Designing a minibinder against an ArpU family transcriptional regulator

The binder covered a mostly helical patch near the C-terminal end of the target, an ArpU family transcriptional regulator from Peribacillus. Leucines gave the patch a hydrophobic centre, with acidic side chains beside them and lysines around the edge. The structures and effects on binding described here were a model's predictions, presumably sensible ones, and none was measured.

Target sequence, possibly a single domain of the protein: MKENQPQFTEKEIHKLVIAELRKYKVLKIQLANLKERNRAGMSDLFPIIRERDEKNYLKVNQIERAIEESLDTLERELIEKKYLSTQDPTDLEVYLEMGIKKAKYYAKKKEALNSIATALGMI

Starting binder, 63 residues: VNEAGLPPEDQFYRRLLRNLAAHLEDDGELTPETRAEAARLLASTAPDTVAQMKALLRRFSDD

Structure prediction before any mutation:
């Protein structure tokens, strides 16, 4: 039972989820590069000013699990195309590419962001 | 226009433009002006065609 939670609008919750998804995209790259350096024995190739690797590893794993296990196929495609691609597309470009109507796209977007927020314990 | 010989980005935006026109027509929102502009761009291979297709798509974007 949830008690004493801050009062957040749905829009504010979605902004937080989107921010975490964008961080997740970058953190995956950072961890992949760290693994490569460790295998090569060059873990100190660049100065380290980031958060601790344990926290980042946990974030990546939990966000990956949320995307893979809490979303239906269409919702996953939406999140990947909109927030995890390198292209930074508009919503219009995404739903036209997916071949779904505007209303369905925004309904799926809302559902996907809510599912991820729930899976991450944010709501 | 032979779209198979065009760069992948150009082919992509032509596909999106056709999808936009179809969606607008289904919703009863495809004006004669937009239909004509889309047709002109789909017939064009001018160097700035991709930029013009992106500009048209952006006019219908909520972003």
């Amino acid at each position: 039972m949830k008690e004493n939670q801050p009062q957040f609008t749905e829009k504010e919750i979605h902004k937080l989820v989107i921010a975490e998804l964008r961080k997740y995209k970058v953190l995956k790259i950072q961890l992949a590069n760290l693994k490569e350096r460790n295998r090569a024995g060059m873990s100190d190739l660049f100065p380290i000013i980031r958060e601790r690797d344990e926290k980042n590893y946990l974030k990546v794993n939990q966000i990956e699990r949320a995307i893979e296990e809490s979303l239906d196929t269409l919702e996953r495609e939406l999140i990947e195309k909109k927030y995890l691609s390198t292209q930074d597309p508009t919503d219009l470009e995404v739903y036209l590419e997916m071949g779904i109507k505007k209303a369905k796209y925004y309904a799926k977007k809302k559902e996907a962001l809510n599912s991820i927020a729930t899976a991450l314990g944010m709501i | 226009v032979n779209e198979a010989g065009l760069p992948p980005e150009d082919q992509f935006y032509r596909r999106l433009l056709r999808n936009l026109a179809a969606h607008l027509e289904d919703d009863g929102e495809l004006t004669p002006e937009t239909r004509a502009e889309a047709a002109r761009l789909l017939a064009s291979t001018a160097p700035d065609t991709v930029a013009q297709m992106k500009a048209l798509l952006r006019r219908f974007s909520d972003d």

In helix 1 of the starting binder, L16, N19, L20 and H23 gathered around target L96, while F12 lay against target E97 and D26 formed a salt bridge with target K101. Binder L57, in helix 3, covered target L92. The binder ended in a short tail of S61, D62 and D63, whose acidic side chains reached target K102 and K82. Each variant was made from the best design so far, called the working design, and compared with it.

The first variant combined L16->Y, N19->M and D27->H in helix 1 with R58->Y in helix 3, and was predicted to be very harmful. Binder L16 had rested against target E93, L96 and E97, and binder N19 had hydrogen-bonded to the backbone of target L96, whereas the other two positions only grazed the target. The variant could not be placed with confidence. A bulky ring at 16 or the loss of the polar group at 19 could have been responsible, but neither change was isolated.

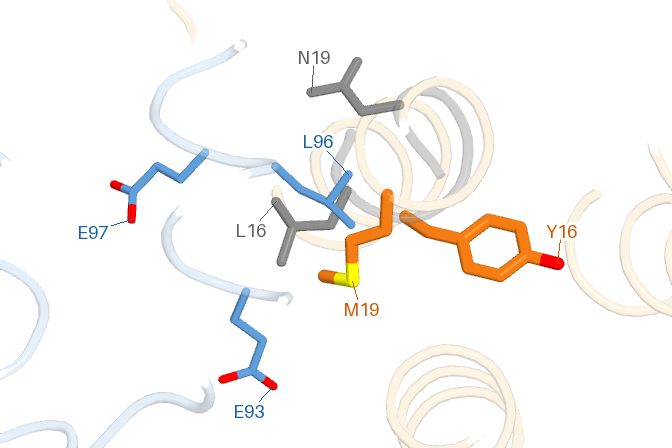
L16->Y and N19->M laid onto the earlier pose near target E93, L96 and E97, with old side chains in gray, new ones in orange and target residues in blue. These views use one predicted model apiece and draw its polar contacts as dashes; a bond that most other predictions lack is treated as absent in the text.

D26->E, in helix 1, was predicted to be harmless, with no clear gain. The longer glutamate kept the salt bridge to target K101 and also lay against that lysine. Either acid apparently served to meet the positive charge, and the working design kept D26.

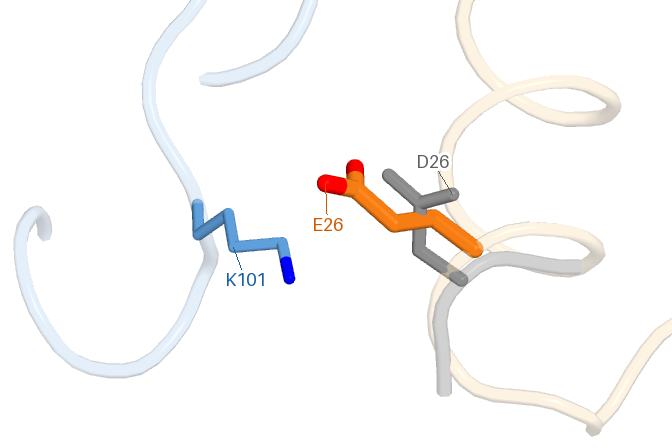
D26->E beside target K101.

H23->N, a turn earlier in the same helix, was predicted to be helpful. The histidine had pressed against target Y95, L96 and K101, while the smaller asparagine only brushed these residues and target I100. Binder S61 also lost its contact with target L92. Reduced contact did not itself explain the gain, though the ring may have been a little large for the space. The substitution was carried into the working design.

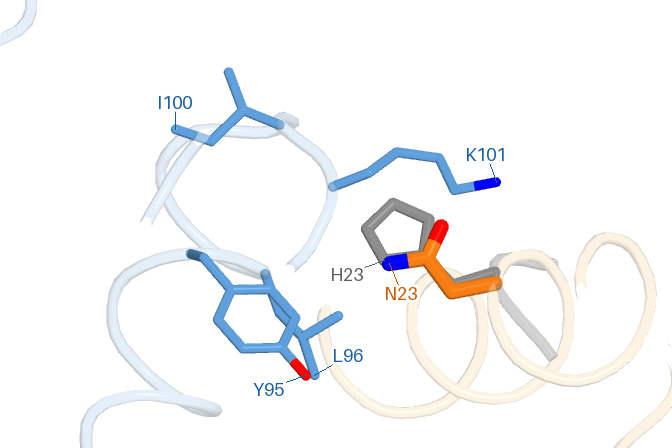
H23->N with target Y95, L96, I100 and K101.

Together, F12->Y, D26->Y, R58->K and D63->E were predicted to be harmful. In helix 1, the hydroxyl of Y12 added a hydrogen bond to target E97, but Y26 gave up the salt bridge to target K101 and hardly reached it. K58, like the arginine before it, had no lasting contact, E63 kept the aspartate's interactions, and binder S61 met target L92 again. The lost charge pair was a plausible cause, although the four substitutions could not be separated.

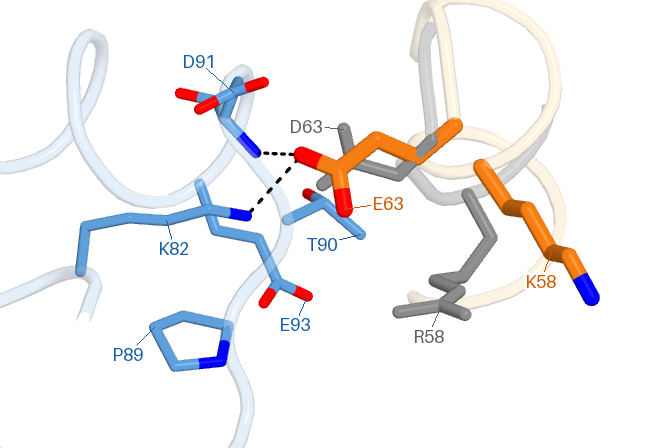
D63->E and R58->K with target K82, P89, T90, D91 and E93.

The single substitution L16->D was predicted to be severely harmful. The leucine in helix 1 had fitted against target L96 and the flanking E93 and E97, and with aspartate no reliable complex emerged. The change probably both removed hydrophobic cover from the target's leucine and placed a negative charge between two glutamates.

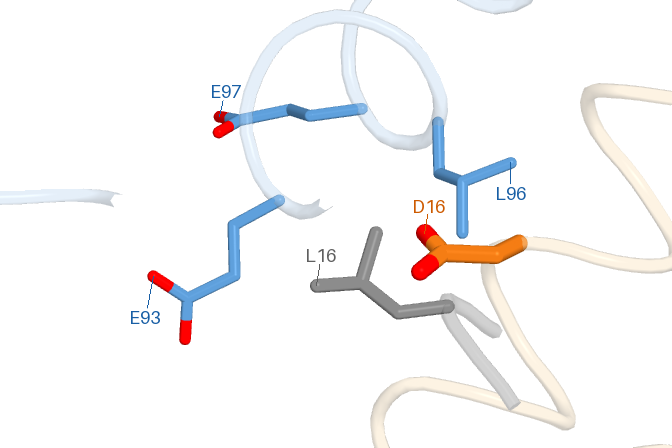
L16->D with target E93, L96 and E97.

N23->R was predicted to be very harmful as well. Where the asparagine had sat lightly against the target, arginine left the binder's position uncertain. A long, positive side chain may have been crowded there or repelled by target K101, a reading consistent with the earlier gain from a smaller residue.

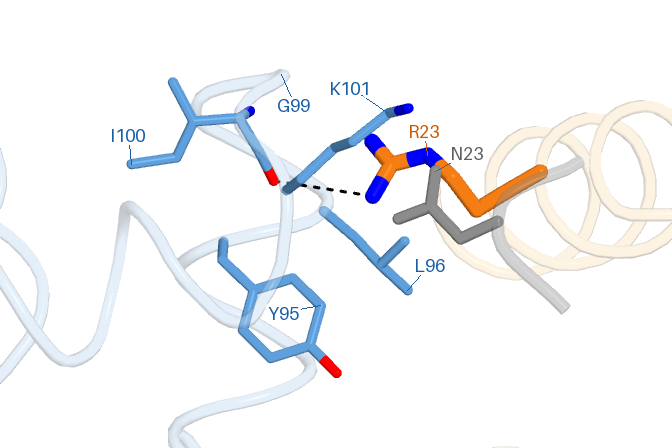
N23->R with target Y95, L96, G99, I100 and K101.

A variant carrying L16->F, N19->H, N23->D and L57->V was predicted to be strongly harmful. It altered three helix 1 residues around target L96 and shortened the helix 3 side chain that had covered target L92. No dependable arrangement remained from which to read new contacts. Disturbing the fit around both target leucines at once may have been too much, but no single substitution could be blamed.

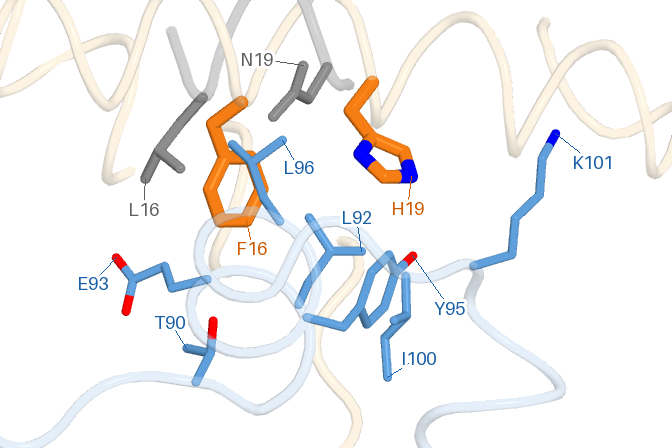
L16->F and N19->H with target T90, L92, E93, Y95, L96, I100 and K101.

Y13->E and L16->Y in helix 1, made with D62->E and D63->F in the tail, were predicted to be highly harmful. Binder Y13 had just reached target E93, so a glutamate there risked repulsion. Phenylalanine at 63 could not replace the aspartate's salt bridge to target K82, and position 16 again received a ring in place of leucine. With no trustworthy placement of the binder, all of these remained possible causes.

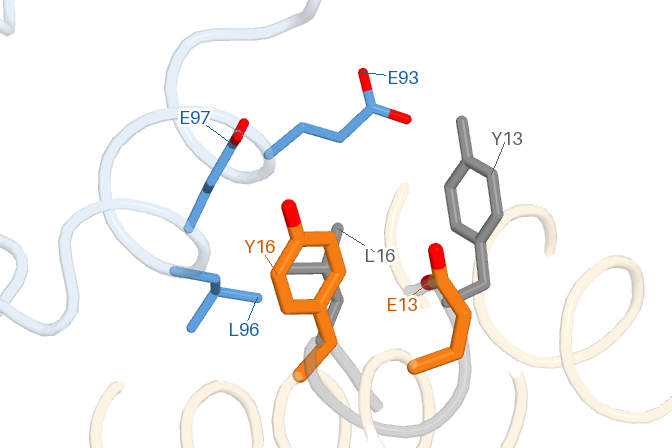
L16->Y and Y13->E with target E93, L96 and E97.

On its own, L20->V in helix 1 was predicted to be very harmful. The leucine had packed against target L96, and the valine variant did not settle convincingly on the target. Valine is also hydrophobic, but it is shorter, branches next to the backbone and is less favorable in a helix. The position therefore seemed to depend on leucine's reach or shape as well as its nonpolar character.

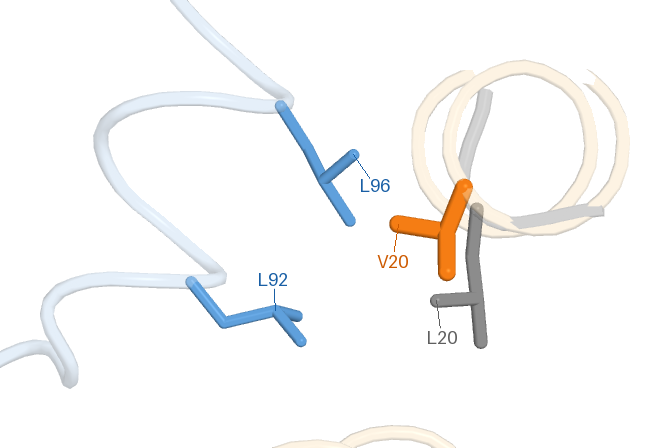
L20->V laid onto the earlier pose, with target L92 and L96.

In helix 3, L57->Q was predicted to be harmful. Leucine had lain firmly against target L92, which the glutamine only skimmed. Elsewhere, binder Y13 gained a hydrogen bond to target E93 and binder D26 packed against target K101, but these did not make up the difference. A polar amide was probably a poorer partner for the target's leucine.

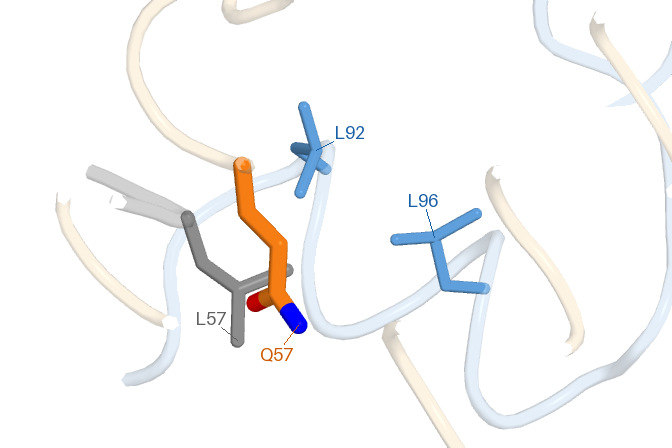
L57->Q with target L92 and L96.

At the neighboring position, R58->Y was predicted to be harmless, leaving the design about level. The arginine had made no consistent contact, and the tyrosine only grazed target T90. The contacts of binder Y13 with target E93 and binder D26 with target K101 appeared here too, again without a net benefit. Position 58 seemed peripheral, which also made its tyrosine an unlikely cause of the first variant's result. The working design retained R58.

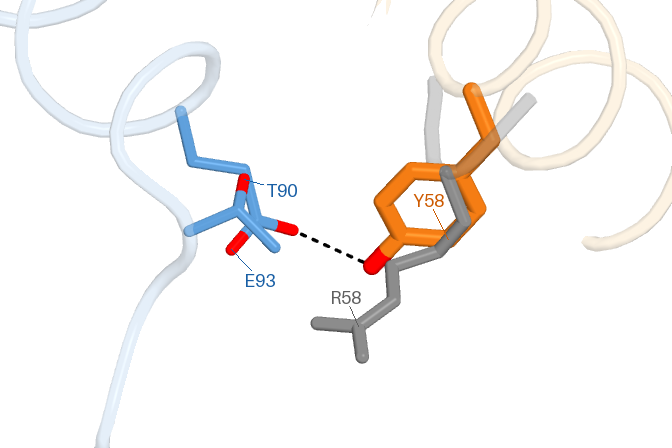
R58->Y with target T90 and E93.

The combination of L17->V, N23->F, F60->H and S61->A was predicted to be harmful. The binder shifted on the target, and V17, F23 and A61 held no stable contact with it, although the serine had rested on target T90. Binder H60 now packed against target L92, binder E9 against target Q87, and binder F12 against target P89 and E93. In exchange, binder N19 and L57 lost their packing on target L96 and L92, respectively, and a salt bridge from binder D27 to target K101 disappeared. The new contacts appeared to be worth less than the old, though which substitution drove the shift was unclear.

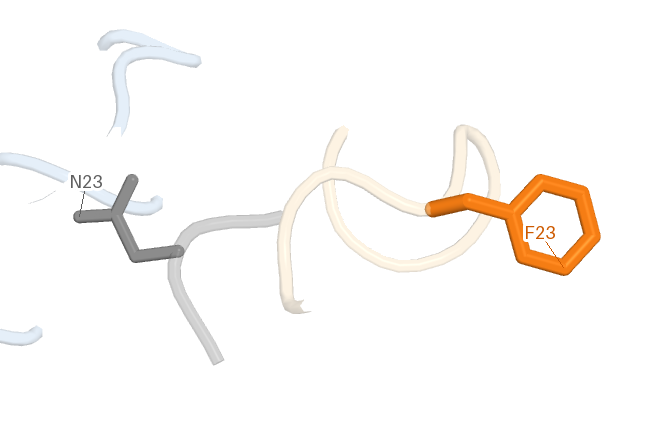
N23->F, with the old binder laid onto the new pose.

S61->M, at the start of the tail, was predicted to be very harmful. Serine had contacted target T90, and methionine kept that contact while extending to target L92. The contacts did not account for so large a loss. One possibility was that the tail needed a small or polar residue where it left helix 3.

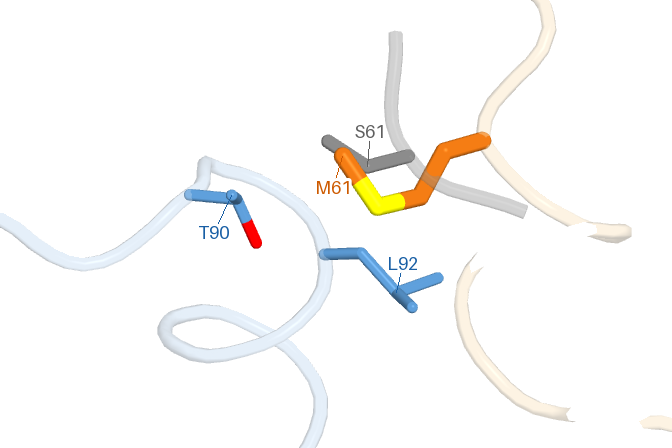
S61->M with target T90 and L92.

Back in helix 1, N19->L was predicted to be severely harmful. Asparagine had both packed against target L96 and hydrogen-bonded to its backbone, and with leucine the binding arrangement became uncertain. Leucine is of similar size, but its side chain cannot form hydrogen bonds, which suggested that the polar link mattered. The methionine in the first variant had likewise lacked a hydrogen-bond donor.

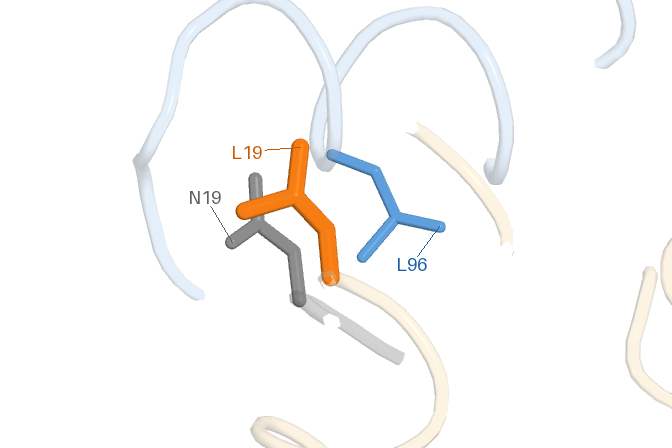
N19->L with target L96.

Made together, L6->F, N19->R, A55->R and D63->E were predicted to be helpful. Binder R19 preserved the packing and backbone hydrogen bond at target L96 and also bonded to the backbone of target E97. Backbone carbonyls are often exposed where a helix ends, as the target's did here, and they suit arginine's long, hydrogen-donating side chain. Position 6, in a loop, and position 55, in helix 3, had no persistent target contact before or after, and E63 reproduced the aspartate's contacts with target K82, T90 and D91. The new hydrogen bonding offered a possible explanation, but the gain could be credited only to the group. All four substitutions entered the working design.

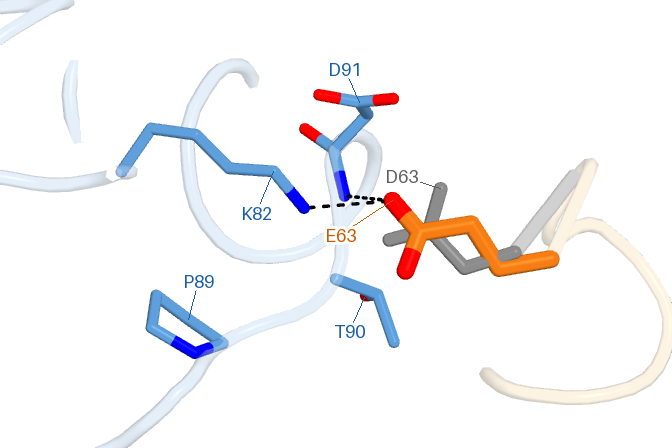
D63->E with target K82, P89, T90 and D91.

The set G5->A, R19->N, D26->E and F60->R was predicted to be strongly harmful. Returning to asparagine at 19 removed the bond to the backbone of target E97. Binder A5 made no steady contact, E26 kept the pairing with target K101, and R60 touched target L92 as lightly as the phenylalanine had. Although unchanged, binder E63 lost its salt bridge to target K82 and its hydrogen bond to the backbone of target D91. Since D26->E alone had been harmless earlier, the change at 19 or a disturbance of the tail, perhaps from nearby R60, seemed the likelier causes.

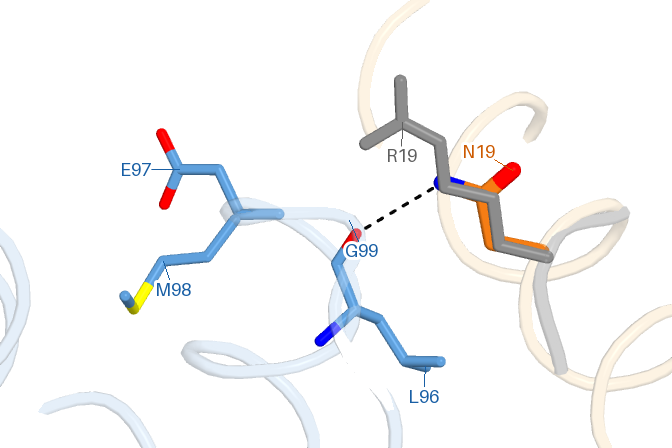
R19->N with target L96, E97, M98 and G99.

L57->E and F60->I in helix 3, along with D62->F and E63->A in the tail, were predicted to be very harmful. The variant put a charge where leucine had covered target L92. It also removed both tail acids, of which D62 had engaged target K102 and Y106, and E63 had paired with target K82. The binder could no longer be positioned reliably, plausibly because hydrophobic and charged contacts were taken away together.

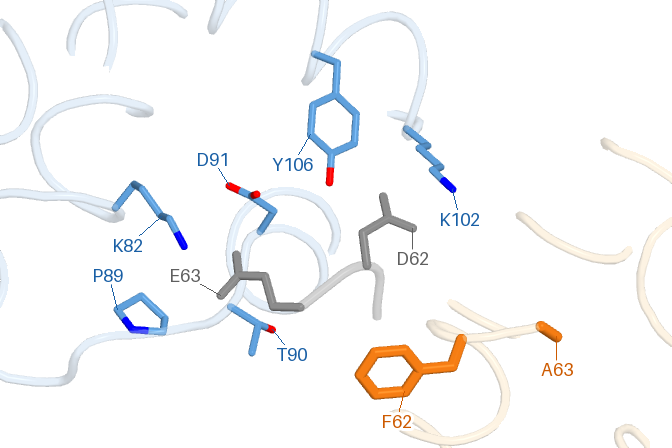
E63->A and D62->F laid onto the earlier pose, with target K82, P89, T90, D91, K102 and Y106.

The best design overall carried H23->N together with L6->F, N19->R, A55->R and D63->E. It was predicted to be far better than the starting binder, and its modelled interface was of moderate confidence.

Final binder: VNEAGFPPEDQFYRRLLRRLAANLEDDGELTPETRAEAARLLASTAPDTVAQMKRLLRRFSDE

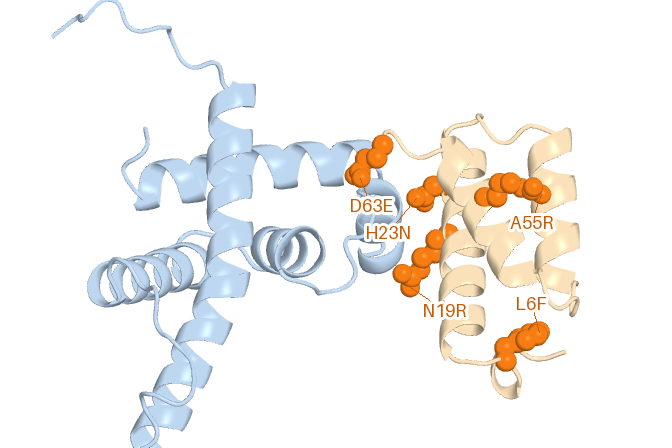
The whole final complex, with the target in pale blue, the binder in pale orange and the side chains that differ from the start as orange spheres.

Taken together, the predictions favored a binder that covered target L96 with leucines at 16 and 20 and target L92 with a leucine at 57, while binder F12 rested against target E97. At binder position 19 they favored a hydrogen-bond donor able to reach the target backbone, arginine in the best design, and at 23 a small, neutral asparagine. Around this centre, the best design set acids against the target's lysines: binder D26 and D27 at target K101, binder D62 at target K102 and binder E63 at target K82. Aspartate and glutamate both made the salt bridge at 26 and 63, although no acid was removed alone to test its worth.

The predictions argued against a negative charge at 16, a shorter branched side chain at 20, a polar one at 57, a purely hydrophobic one at 19, a large or positive one at 23, and methionine in place of serine at 61. They generally favored preserving the fit around the target's leucines and its helix end over adding contacts at the margins.